Researcher: How does a small protein grip a surface where glutamates and aspartates surround a few hydrophobic side chains? Covering those carboxylates takes away their water, so they need polar partners in return. That is the problem at this site on glycine cleavage complex protein H from Planctomycetota.

The target sequence is: MKSVKLKYSLEHSWIELKRKVVTIGITDYLLSELGDLIDLSLPKVGEEMLTGISYGEIESISVLHDLIAPIDGEIVKVNSDLVNSLGILQKDPFGNGWFMKVRIAQPEQLDNLMDEEEYDEYKRSIKREEKEDGKRKIKVGRKRIIKSKSRSKTKSKGRSKKKRK

The starting minibinder is: QARLFNNRDFYKHFLYDRDAGKVFARLADADFSDEERARYEAIKRKYPDVGSHGMWRLFREIMYLAVDYNRRLAQ

Predicted structure:
């Protein structure tokens, strides 16, 4: 039997539904963006999650990243193996790297999530946006460096040079 | 009152059609509370250009507004 199709959030969670319980983790895409991991903070069994609200944090060398709930539900299991070894997460994010299991009351929430094809296009789309911002940032950076030196000289010489323009 | 939107329609318009206009047209019919309307107006001011730059940040904020709206209606 092939794997059940996963759902995905804009915050790079993956979600697998099995009856009334979802398993939640983060994707390899997010892990590649975070780099070397330092720590992971997950909620406790019995806590409530609300879509769009932070449920925990993941820390890398470069960033402290908020983990944003992809669905509403009650946490019924947390992966205790991850507390002891973040390497599991980087090695097998969709398998042994699962974060938690959550009981859901409203299964229609999954309609708010992306399927695999949609998530693949989303990843491509944000990569394109980052690439275009990088080009603009590099161009502005070179211009700003030149402009900054020019502005510095203009400031030193006074305002009359600005008024001439 | 019907749910504000089906997220699959939003993904279609943002991912494939690149047409935020249909998303905003749907929101025009929403019966927002005063707080939700203020939030919606703040989002619009924050993202005045709905082109490729910032599109996904805009979509994310709209999605969470819609989630909150639908949650309020279910109460």
């Amino acid at each position: 039997m092939k794997s059940v199709k996963l759902k995905y959030s804009l915050e790079h969670s993956w979600i697998e539904l099995k009856r009334k319980v979802v398993t939640i983790g983060i994707t390899d895409y997010l892990l590649s963006e975070l780099g070397d991991l330092i720590d992971l903070s997950l909620p406790k069994v019995g806590e409530e999650m609300l879509t769009g609200i932070s449920y925990g944090e993941i820390e890398s060398i470069s960033v402290l990243h908020d983990l944003i709930a992809p669905i509403d539900g009650e946490i019924v299991k947390v992966n205790s193996d991850l507390v002891n070894s973040l390497g599991i997460l980087q090695k097998d994010p969709f398998g042994n790297g699962w974060f938690m299991k959550v009981r859901i009351a409203q299964p229609e929430q999954l309609d708010n999530l992306m399927d695999e094809e949609e998530y693949d296009e989303y990843k491509r789309s944000i990569k394109r946006e980052e690439k275009e911002d990088g080009k603009r940032k590099i161009k502005v950076g070179r211009k700003r460096i030149i402009k900054s030196k020019s502005r510095s000289k203009t400031k030193s010489k006074g305002r009359s040079k600005k008024k001439r323009k | 009152q019907a749910r504000l939107f089906n997220n699959r329609d939003f993904y279609k318009h943002f991912l494939y059609d690149r047409d935020a206009g249909k998303v905003f047209a749907r929101l025009a019919d929403a019966d927002f509370s005063d707080e939700e309307r203020a939030r919606y107006e703040a989002i619009k001011r924050k993202y005045p250009d709905v082109g490729s730059h910032g599109m996904w940040r805009l979509f994310r904020e709209i999605m969470y507004l819609a989630v909150d709206y639908n949650r309020r209606l279910a109460q």

Modeller: Every structure and change in binding discussed here is a prediction, not a measurement. The binder meets the target mainly through helices 1 and 4. Each variant is compared with the parent, meaning the best design up to that point.

Researcher: What happens with Y16→W and F59→S in the binder?

Modeller: The pair is strongly disfavored by the calculation. In the parent, Y16 on helix 1 rests against target E121, and F59 on helix 4 against target L10. The variant has no reliable placement on the target. Serine may give up hydrophobic cover, or tryptophan may be too bulky, but their effects cannot be separated.

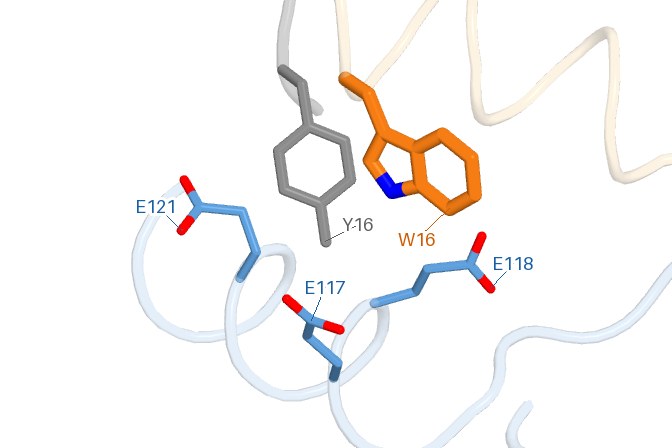
Y16→W overlaid on the parent's pose near target E117, E118 and E121, with the old side chain gray, the new one orange and target residues blue. In every panel, a dashed line is a polar contact in that particular model; a bond that most other predictions lack is treated as absent in the text.

Researcher: And N7→R with Y64→F?

Modeller: That variant is predicted to bind much more weakly. The binder's loop residue N7 hydrogen-bonds to the backbone of target N112. Y64, on helix 4, hydrogen-bonds to target E11 and lies against E11, T51 and G52. The new contacts are uncertain. Phenylalanine keeps the ring but lacks the hydroxyl, a plausible cost, though the arginine could also contribute.

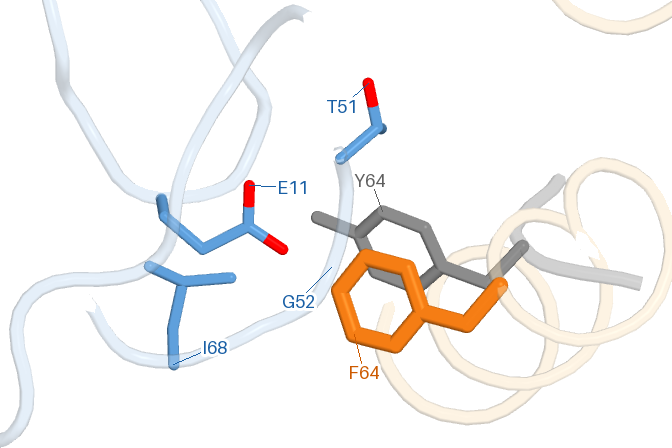
Y64→F with target E11, T51, G52 and I68.

Researcher: What about Y11→N and Y64→Q?

Modeller: The calculation heavily disfavors them. Y11 on helix 1 normally hydrogen-bonds to the backbone of target N112 while nestling against L113, M114 and E118. Both replacements can form hydrogen bonds, but neither has tyrosine's reach or broad face. That may be the trouble, although no dependable complex emerges to show it.

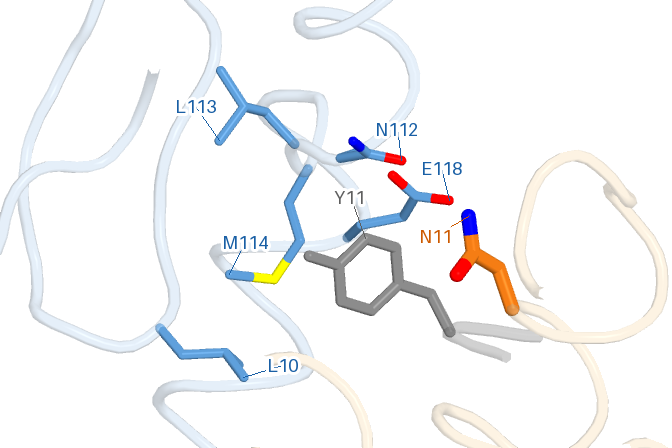
Y11→N overlaid on the parent's pose beside target N112, L113, M114 and E118.

Researcher: How does R71→F fare alone?

Modeller: It is predicted to bind far more weakly. R71 on helix 4 forms a salt bridge with target D72. Where the phenylalanine would sit is unresolved, but it cannot pair with a carboxylate, which suggests that this position needs a polar side chain.

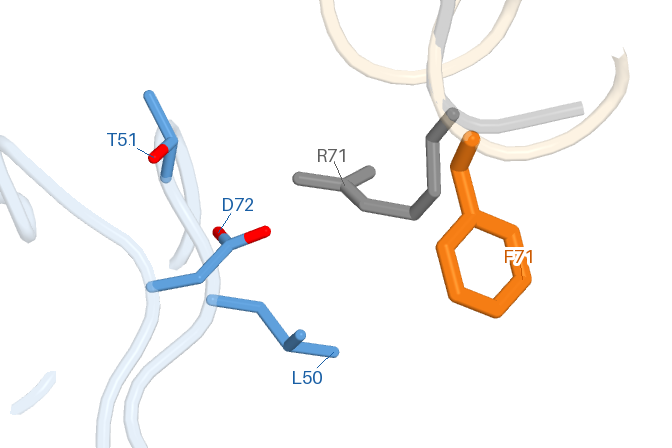
R71→F overlaid on the parent's pose near target L50, T51 and D72.

Researcher: And R60→H?

Modeller: It is disfavored, so the starting design remains the parent. R60 on helix 4 lies along target L10 and makes a salt bridge with E11. Histidine is shorter and mostly neutral, so it probably cannot do both jobs, though its contacts cannot be assigned with confidence.

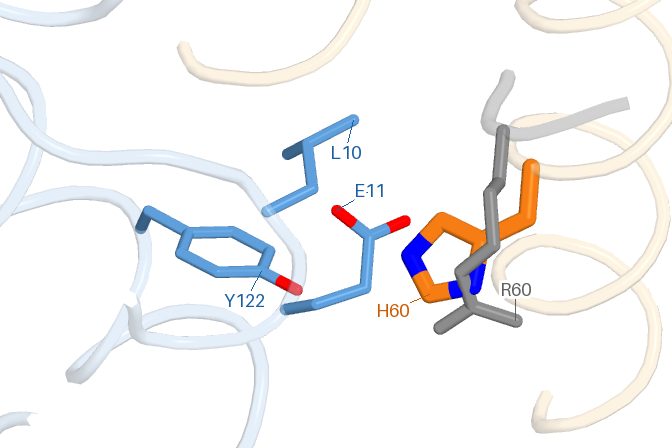
R60→H with target L10, E11 and Y122.

Researcher: What do W56→V and M63→Y do together?

Modeller: They are favored by the calculation, and this variant becomes the parent. Both sit on helix 4. W56 touches target L10, Y122, S125 and I126 and hydrogen-bonds to S125. Valine gives up L10 and that hydrogen bond, stays against the others, and adds contact with target E129, including a hydrogen bond from its own backbone. Y63 keeps methionine's contact with target L10 and gains a hydrogen bond to the backbone of N112.

Elsewhere, binder R57 gains a salt bridge with target D133, while binder Y64 loses touch with T51. The smaller valine may let the helix settle, or the new hydroxyl may anchor it. Neither mutation can take the credit alone.

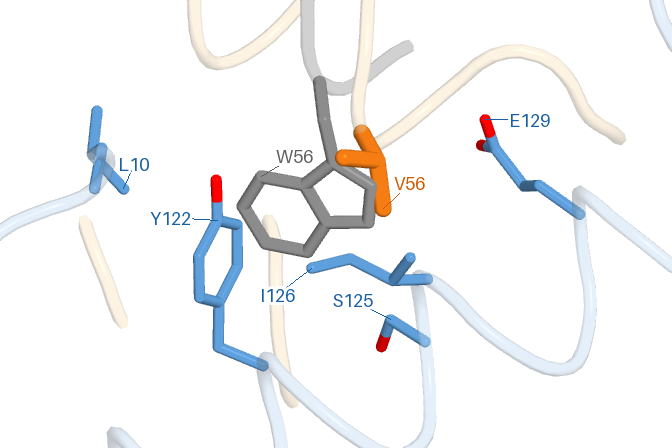
W56→V among target L10, Y122, S125, I126 and E129.

Researcher: What about F5→L with G54→E?

Modeller: This variant is predicted to bind more tightly, and both mutations are carried forward. Both lie in loops. Position 5 has no steady target partner before or after, and position 54 only grazes target E129 either way. The binder shifts, and its Y16 loses contact with target E118. The contacts do not explain the gain.

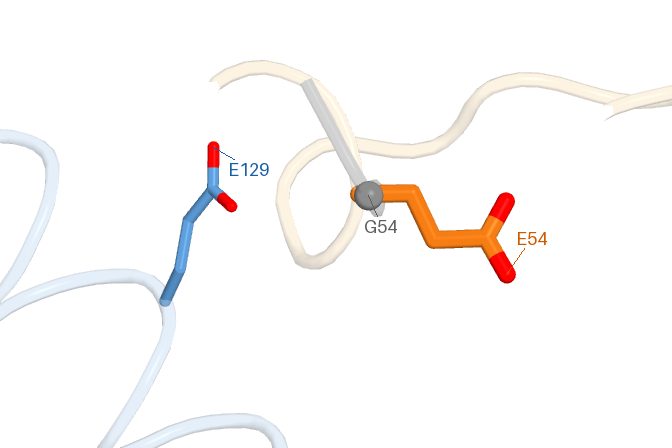
G54→E beside target E129, with the old binder overlaid on the new pose.

Researcher: And Y16→N with R71→W?

Modeller: The calculation strongly disfavors the pair. In this parent, R71 hydrogen-bonds to the backbone of target T51 as well as pairing with D72, and Y16 still leans on target E121. The variant finds no trustworthy binding arrangement. Losing the charge fits the result for R71→F, but losing the ring at position 16 may matter too.

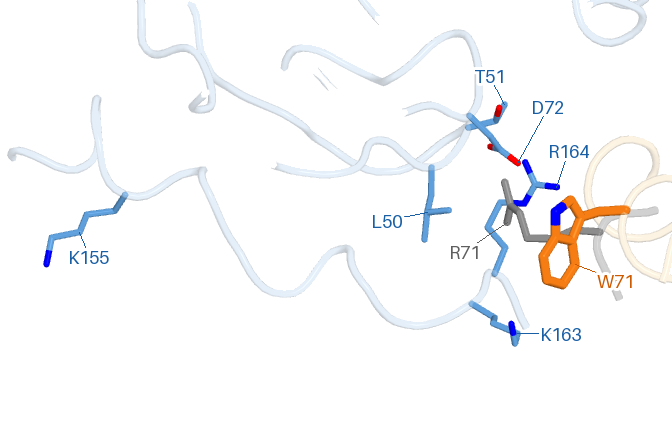
R71→W with target residues including L50, T51 and D72.

Researcher: What does R39→L do?

Modeller: It is predicted to bind much more weakly. R39 sits on helix 3 with no lasting target contact, and the variant cannot be placed reliably, so the contacts offer no explanation. An effect on the binder's own fold or net charge is possible, but that is conjecture.

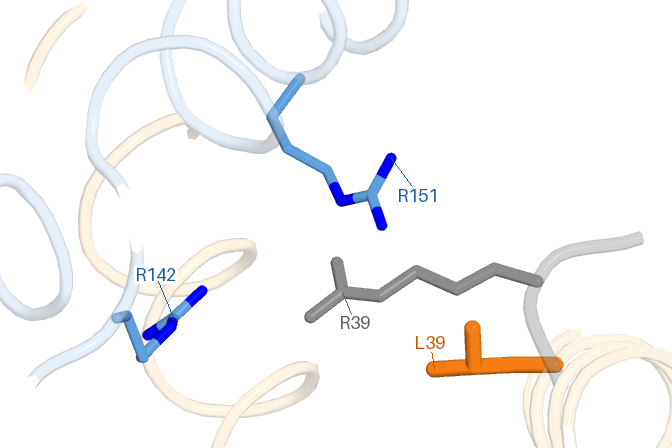
R39→L overlaid on the parent's pose, with target R142 and R151.

Researcher: How about E35→N and Y64→S?

Modeller: They are heavily disfavored. E35 on helix 3 has no regular partner on the target, whereas Y64 hydrogen-bonds to target E11 and covers E11 and G52. The new geometry is uncertain. Serine's hydroxyl may sit too close to the helix to stand in for tyrosine's, although R39→L warns against assuming that a helix 3 mutation is harmless.

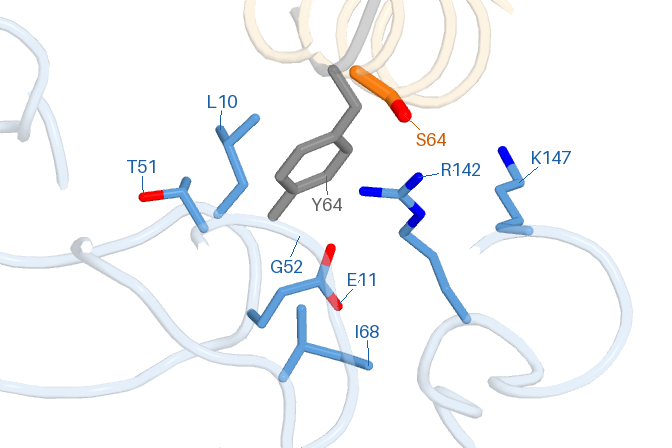
Y64→S overlaid on the parent's pose, with target residues including E11, T51 and G52.

Researcher: And R57→F with R60→D?

Modeller: Predicted binding is far weaker. These helix 4 arginines form salt bridges, R57 with target D133 and R60 with target E11. No convincing complex is modelled for the variant. It removes both positive charges and puts a carboxylate where E11 had its partner, so repulsion may compound the loss.

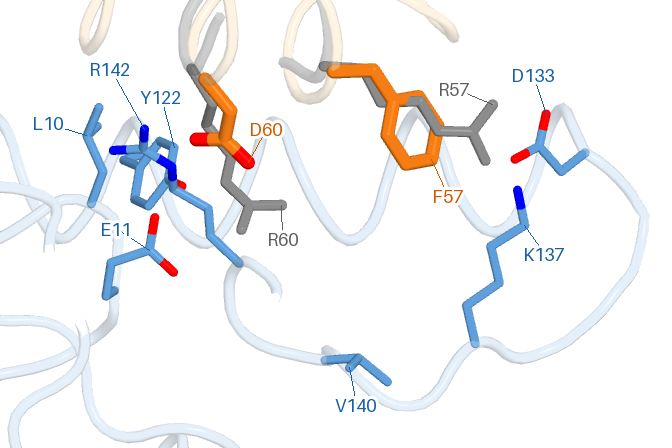
R60→D and R57→F with target residues including L10, E11, Y122 and D133.

Researcher: What about H53→S?

Modeller: Predicted binding is essentially unchanged, and the parent is kept. This loop residue touches target E132 as either histidine or serine. Serine adds a hydrogen bond to target R136, and the backbone of binder E54 gains one to E129, while binder R8 loses contact with target D111. The histidine ring appears dispensable, and exposed hydrogen bonds may add little because water already satisfies those groups.

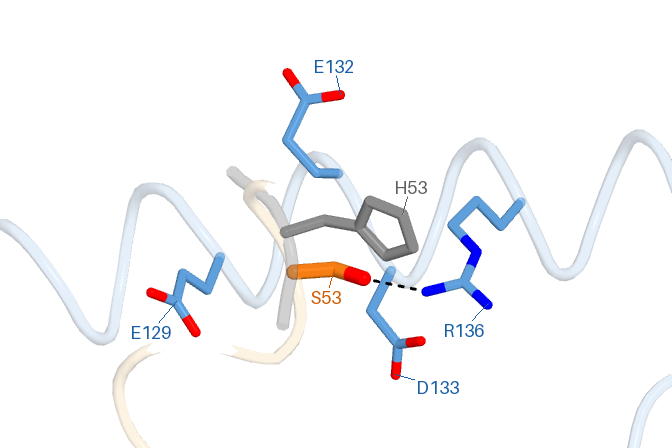
H53→S near target E129, E132, D133 and R136.

Researcher: And H53→Y together with R71→H?

Modeller: That combination is disfavored by the calculation. Y53 keeps the contact with target E132, reaches R136 and hydrogen-bonds to D133. H71 touches target L50 and hydrogen-bonds to D72, but the salt bridge and the bond to the T51 backbone are gone. Binder V56 also parts from target Y122. A mostly neutral histidine may be an incomplete substitute for arginine, though the tyrosine's share is unknown.

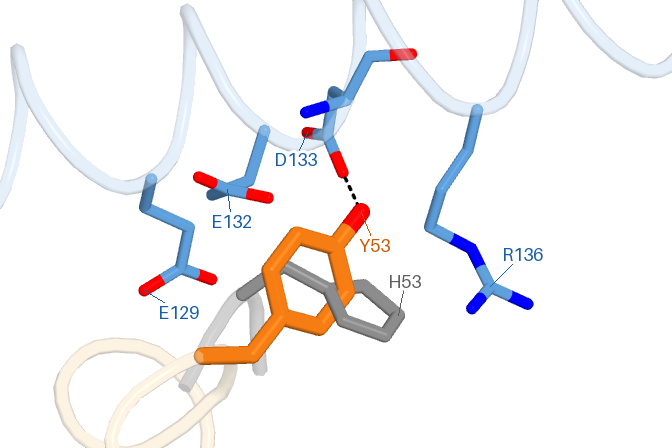
H53→Y near target E129, E132, D133 and R136.

Researcher: How does F59→M fare?

Modeller: It is predicted to bind more tightly and becomes the parent. Phenylalanine rests on target L10, whereas methionine lies against Y122, and the binder shifts. Its R60 gains hydrogen bonds to target Y122 and the backbone of L10, and its L5 meets target N112. Binder R8 gives up bonds to the backbones of target D111 and L113. The flexible side chain probably preserves hydrophobic contact while letting R60 seat more fully.

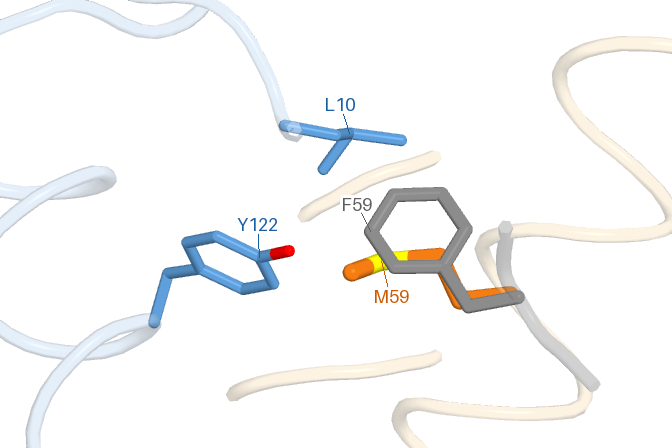
F59→M with target L10 and Y122.

Researcher: What about Y64→L by itself?

Modeller: The calculation strongly disfavors it. Tyrosine's hydrogen bond to target E11 and its contacts with E11 and G52 disappear, and leucine finds no steady partner. Binder R60 also loses its salt bridge with E11, and binder R71 its bond to the T51 backbone. This variant isolates position 64 and suggests that hydrophobicity is not enough there. The tyrosine seems to support its neighbors' interactions as well as its own.

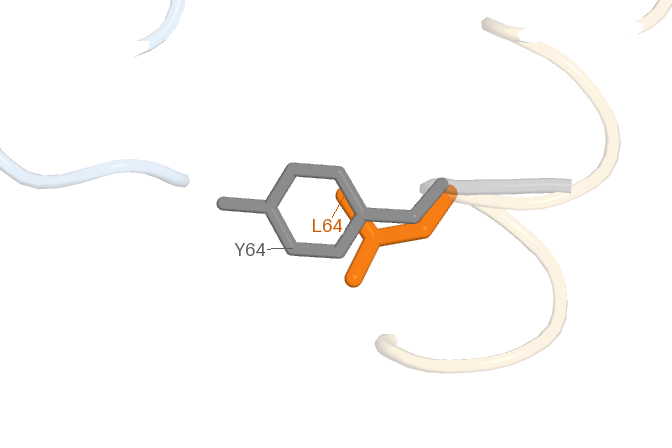
Y64→L, with the old binder overlaid on the new pose.

Researcher: And N7→S with Y64→R?

Modeller: The variant is predicted to bind far more weakly. N7 only brushes target D111 in this parent, while S7 touches L10 and forms a backbone-to-backbone hydrogen bond with N112. R64 loses tyrosine's hold on target E11 and G52 and merely skims I68. The binder moves, and its Y11 loses the bond to N112 and the contact with L113. A positive charge at position 64 apparently does not guarantee pairing with E11, though either mutation could drive the shift.

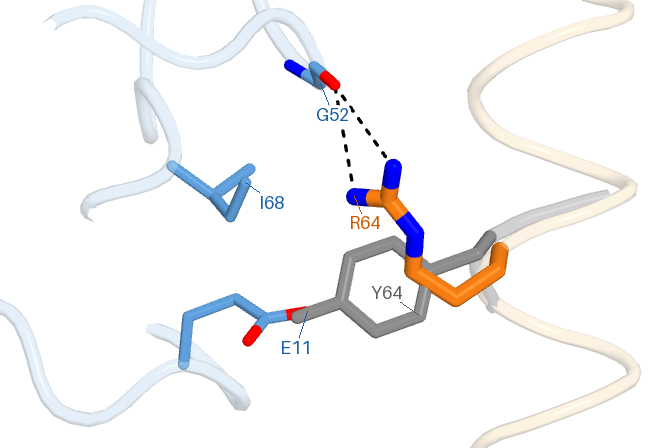
Y64→R with target E11, G52 and I68, the old binder overlaid on the new pose.

Researcher: What do K46→R and R60→M do?

Modeller: They are disfavored. Position 46, on helix 3, makes no consistent target contact with either side chain. M60 touches target V140 in place of arginine's network with L10, E11 and Y122, and in the shifted complex binder Y11 loses target E118. Methionine resembles arginine's nonpolar stem without its charged tip, which is the likelier cause, although it is not isolated here.

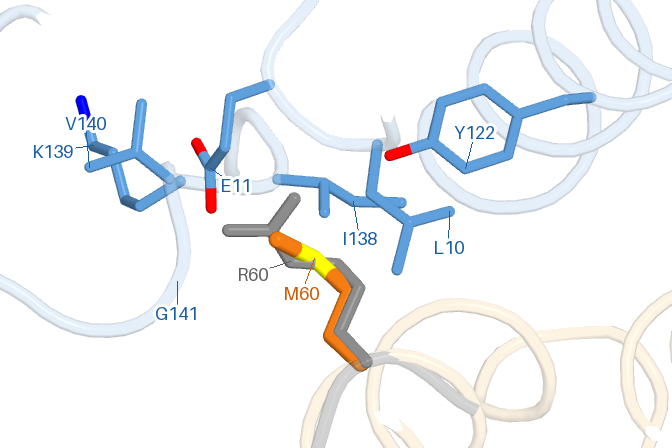
R60→M with target residues including L10, E11, Y122 and V140.

Researcher: How about R8→M and Y64→K?

Modeller: This pair is strongly disfavored by the calculation. R8 on helix 1 has only a glancing contact with target E118, and methionine is similarly marginal at N112 and E118. K64 keeps none of tyrosine's target contacts. As the binder shifts, its R18 gains a salt bridge with target E129, but R60 loses the one with E11. That echoes Y64→L and points toward the missing tyrosine.

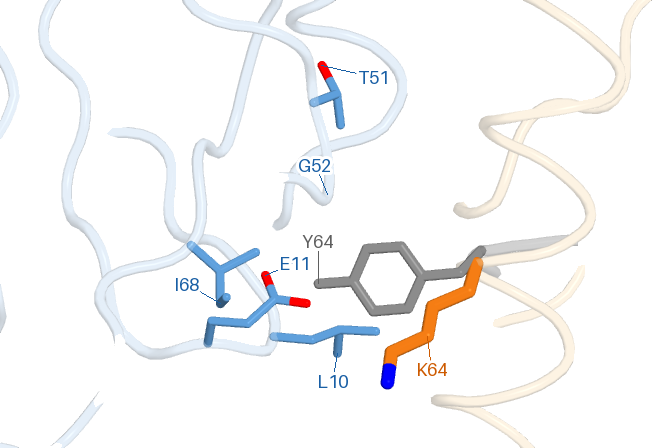
Y64→K with target L10, E11, T51, G52 and I68.

Researcher: And R60→M with V67→Q?

Modeller: The variant is predicted to bind more weakly. M60 again leaves target L10, E11 and Y122, this time for I138 and V140. Q67 on helix 4 touches target T51 as valine does, while binder Y64 loses contact with G52. Both variants containing R60→M suggest that new hydrophobic contacts do not repay the lost polar network, though each carries a second mutation.

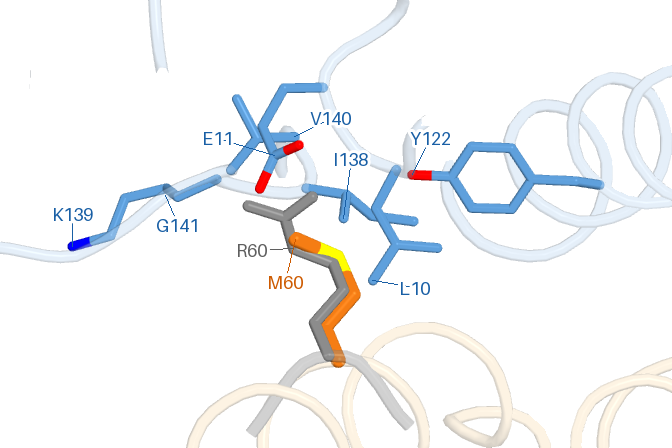
R60→M with target residues including L10, E11, Y122, I138 and V140.

Researcher: Which design comes out best overall?

Modeller: The one carrying W56→V, M63→Y, F5→L, G54→E and F59→M. It is predicted to bind much more tightly than the start, and its interface is modelled with confidence.

Its sequence is: QARLLNNRDFYKHFLYDRDAGKVFARLADADFSDEERARYEAIKRKYPDVGSHEMVRLMREIYYLAVDYNRRLAQ

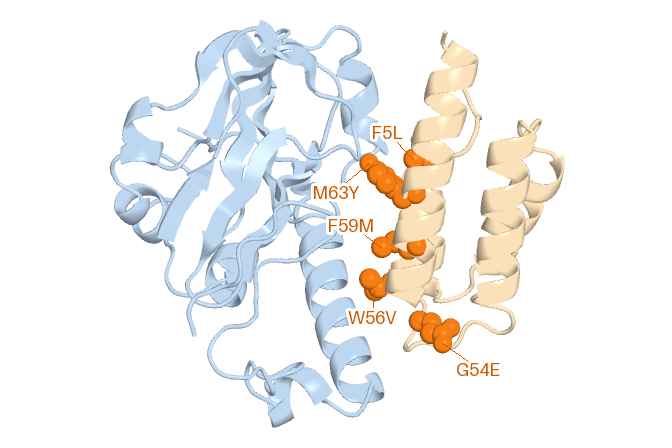
The whole final complex, with the target pale blue, the binder pale orange and side chains that differ from the start as orange spheres.

Researcher: So what does this target want from a binder?

Modeller: The predictions favor a helix 4 that combines nonpolar surface with partners for the target's carboxylates. Single mutations make the clearest case for tyrosine at binder position 64, bonding to target E11, arginine at 60, spanning L10, E11 and Y122, and arginine at 71, pairing with D72. Methionine is favored over phenylalanine at 59, against target Y122. Valine at 56 and tyrosine at 63 are supported only as a pair, as are leucine at 5 and glutamate at 54.

Binder Y11 against target N112, L113, M114 and E118, binder Y16 against E121, and binder R57 paired with D133 also look worth keeping, though that evidence comes from double mutations. Position 53 tolerates serine.

The predictions argue against replacing Y64, removing the positive charge at 60 or 71, or assuming that a residue away from the interface, such as R39, is free to change. They favor covering target L10 and Y122 while giving the neighboring acids a hydrogen bond or a countercharge.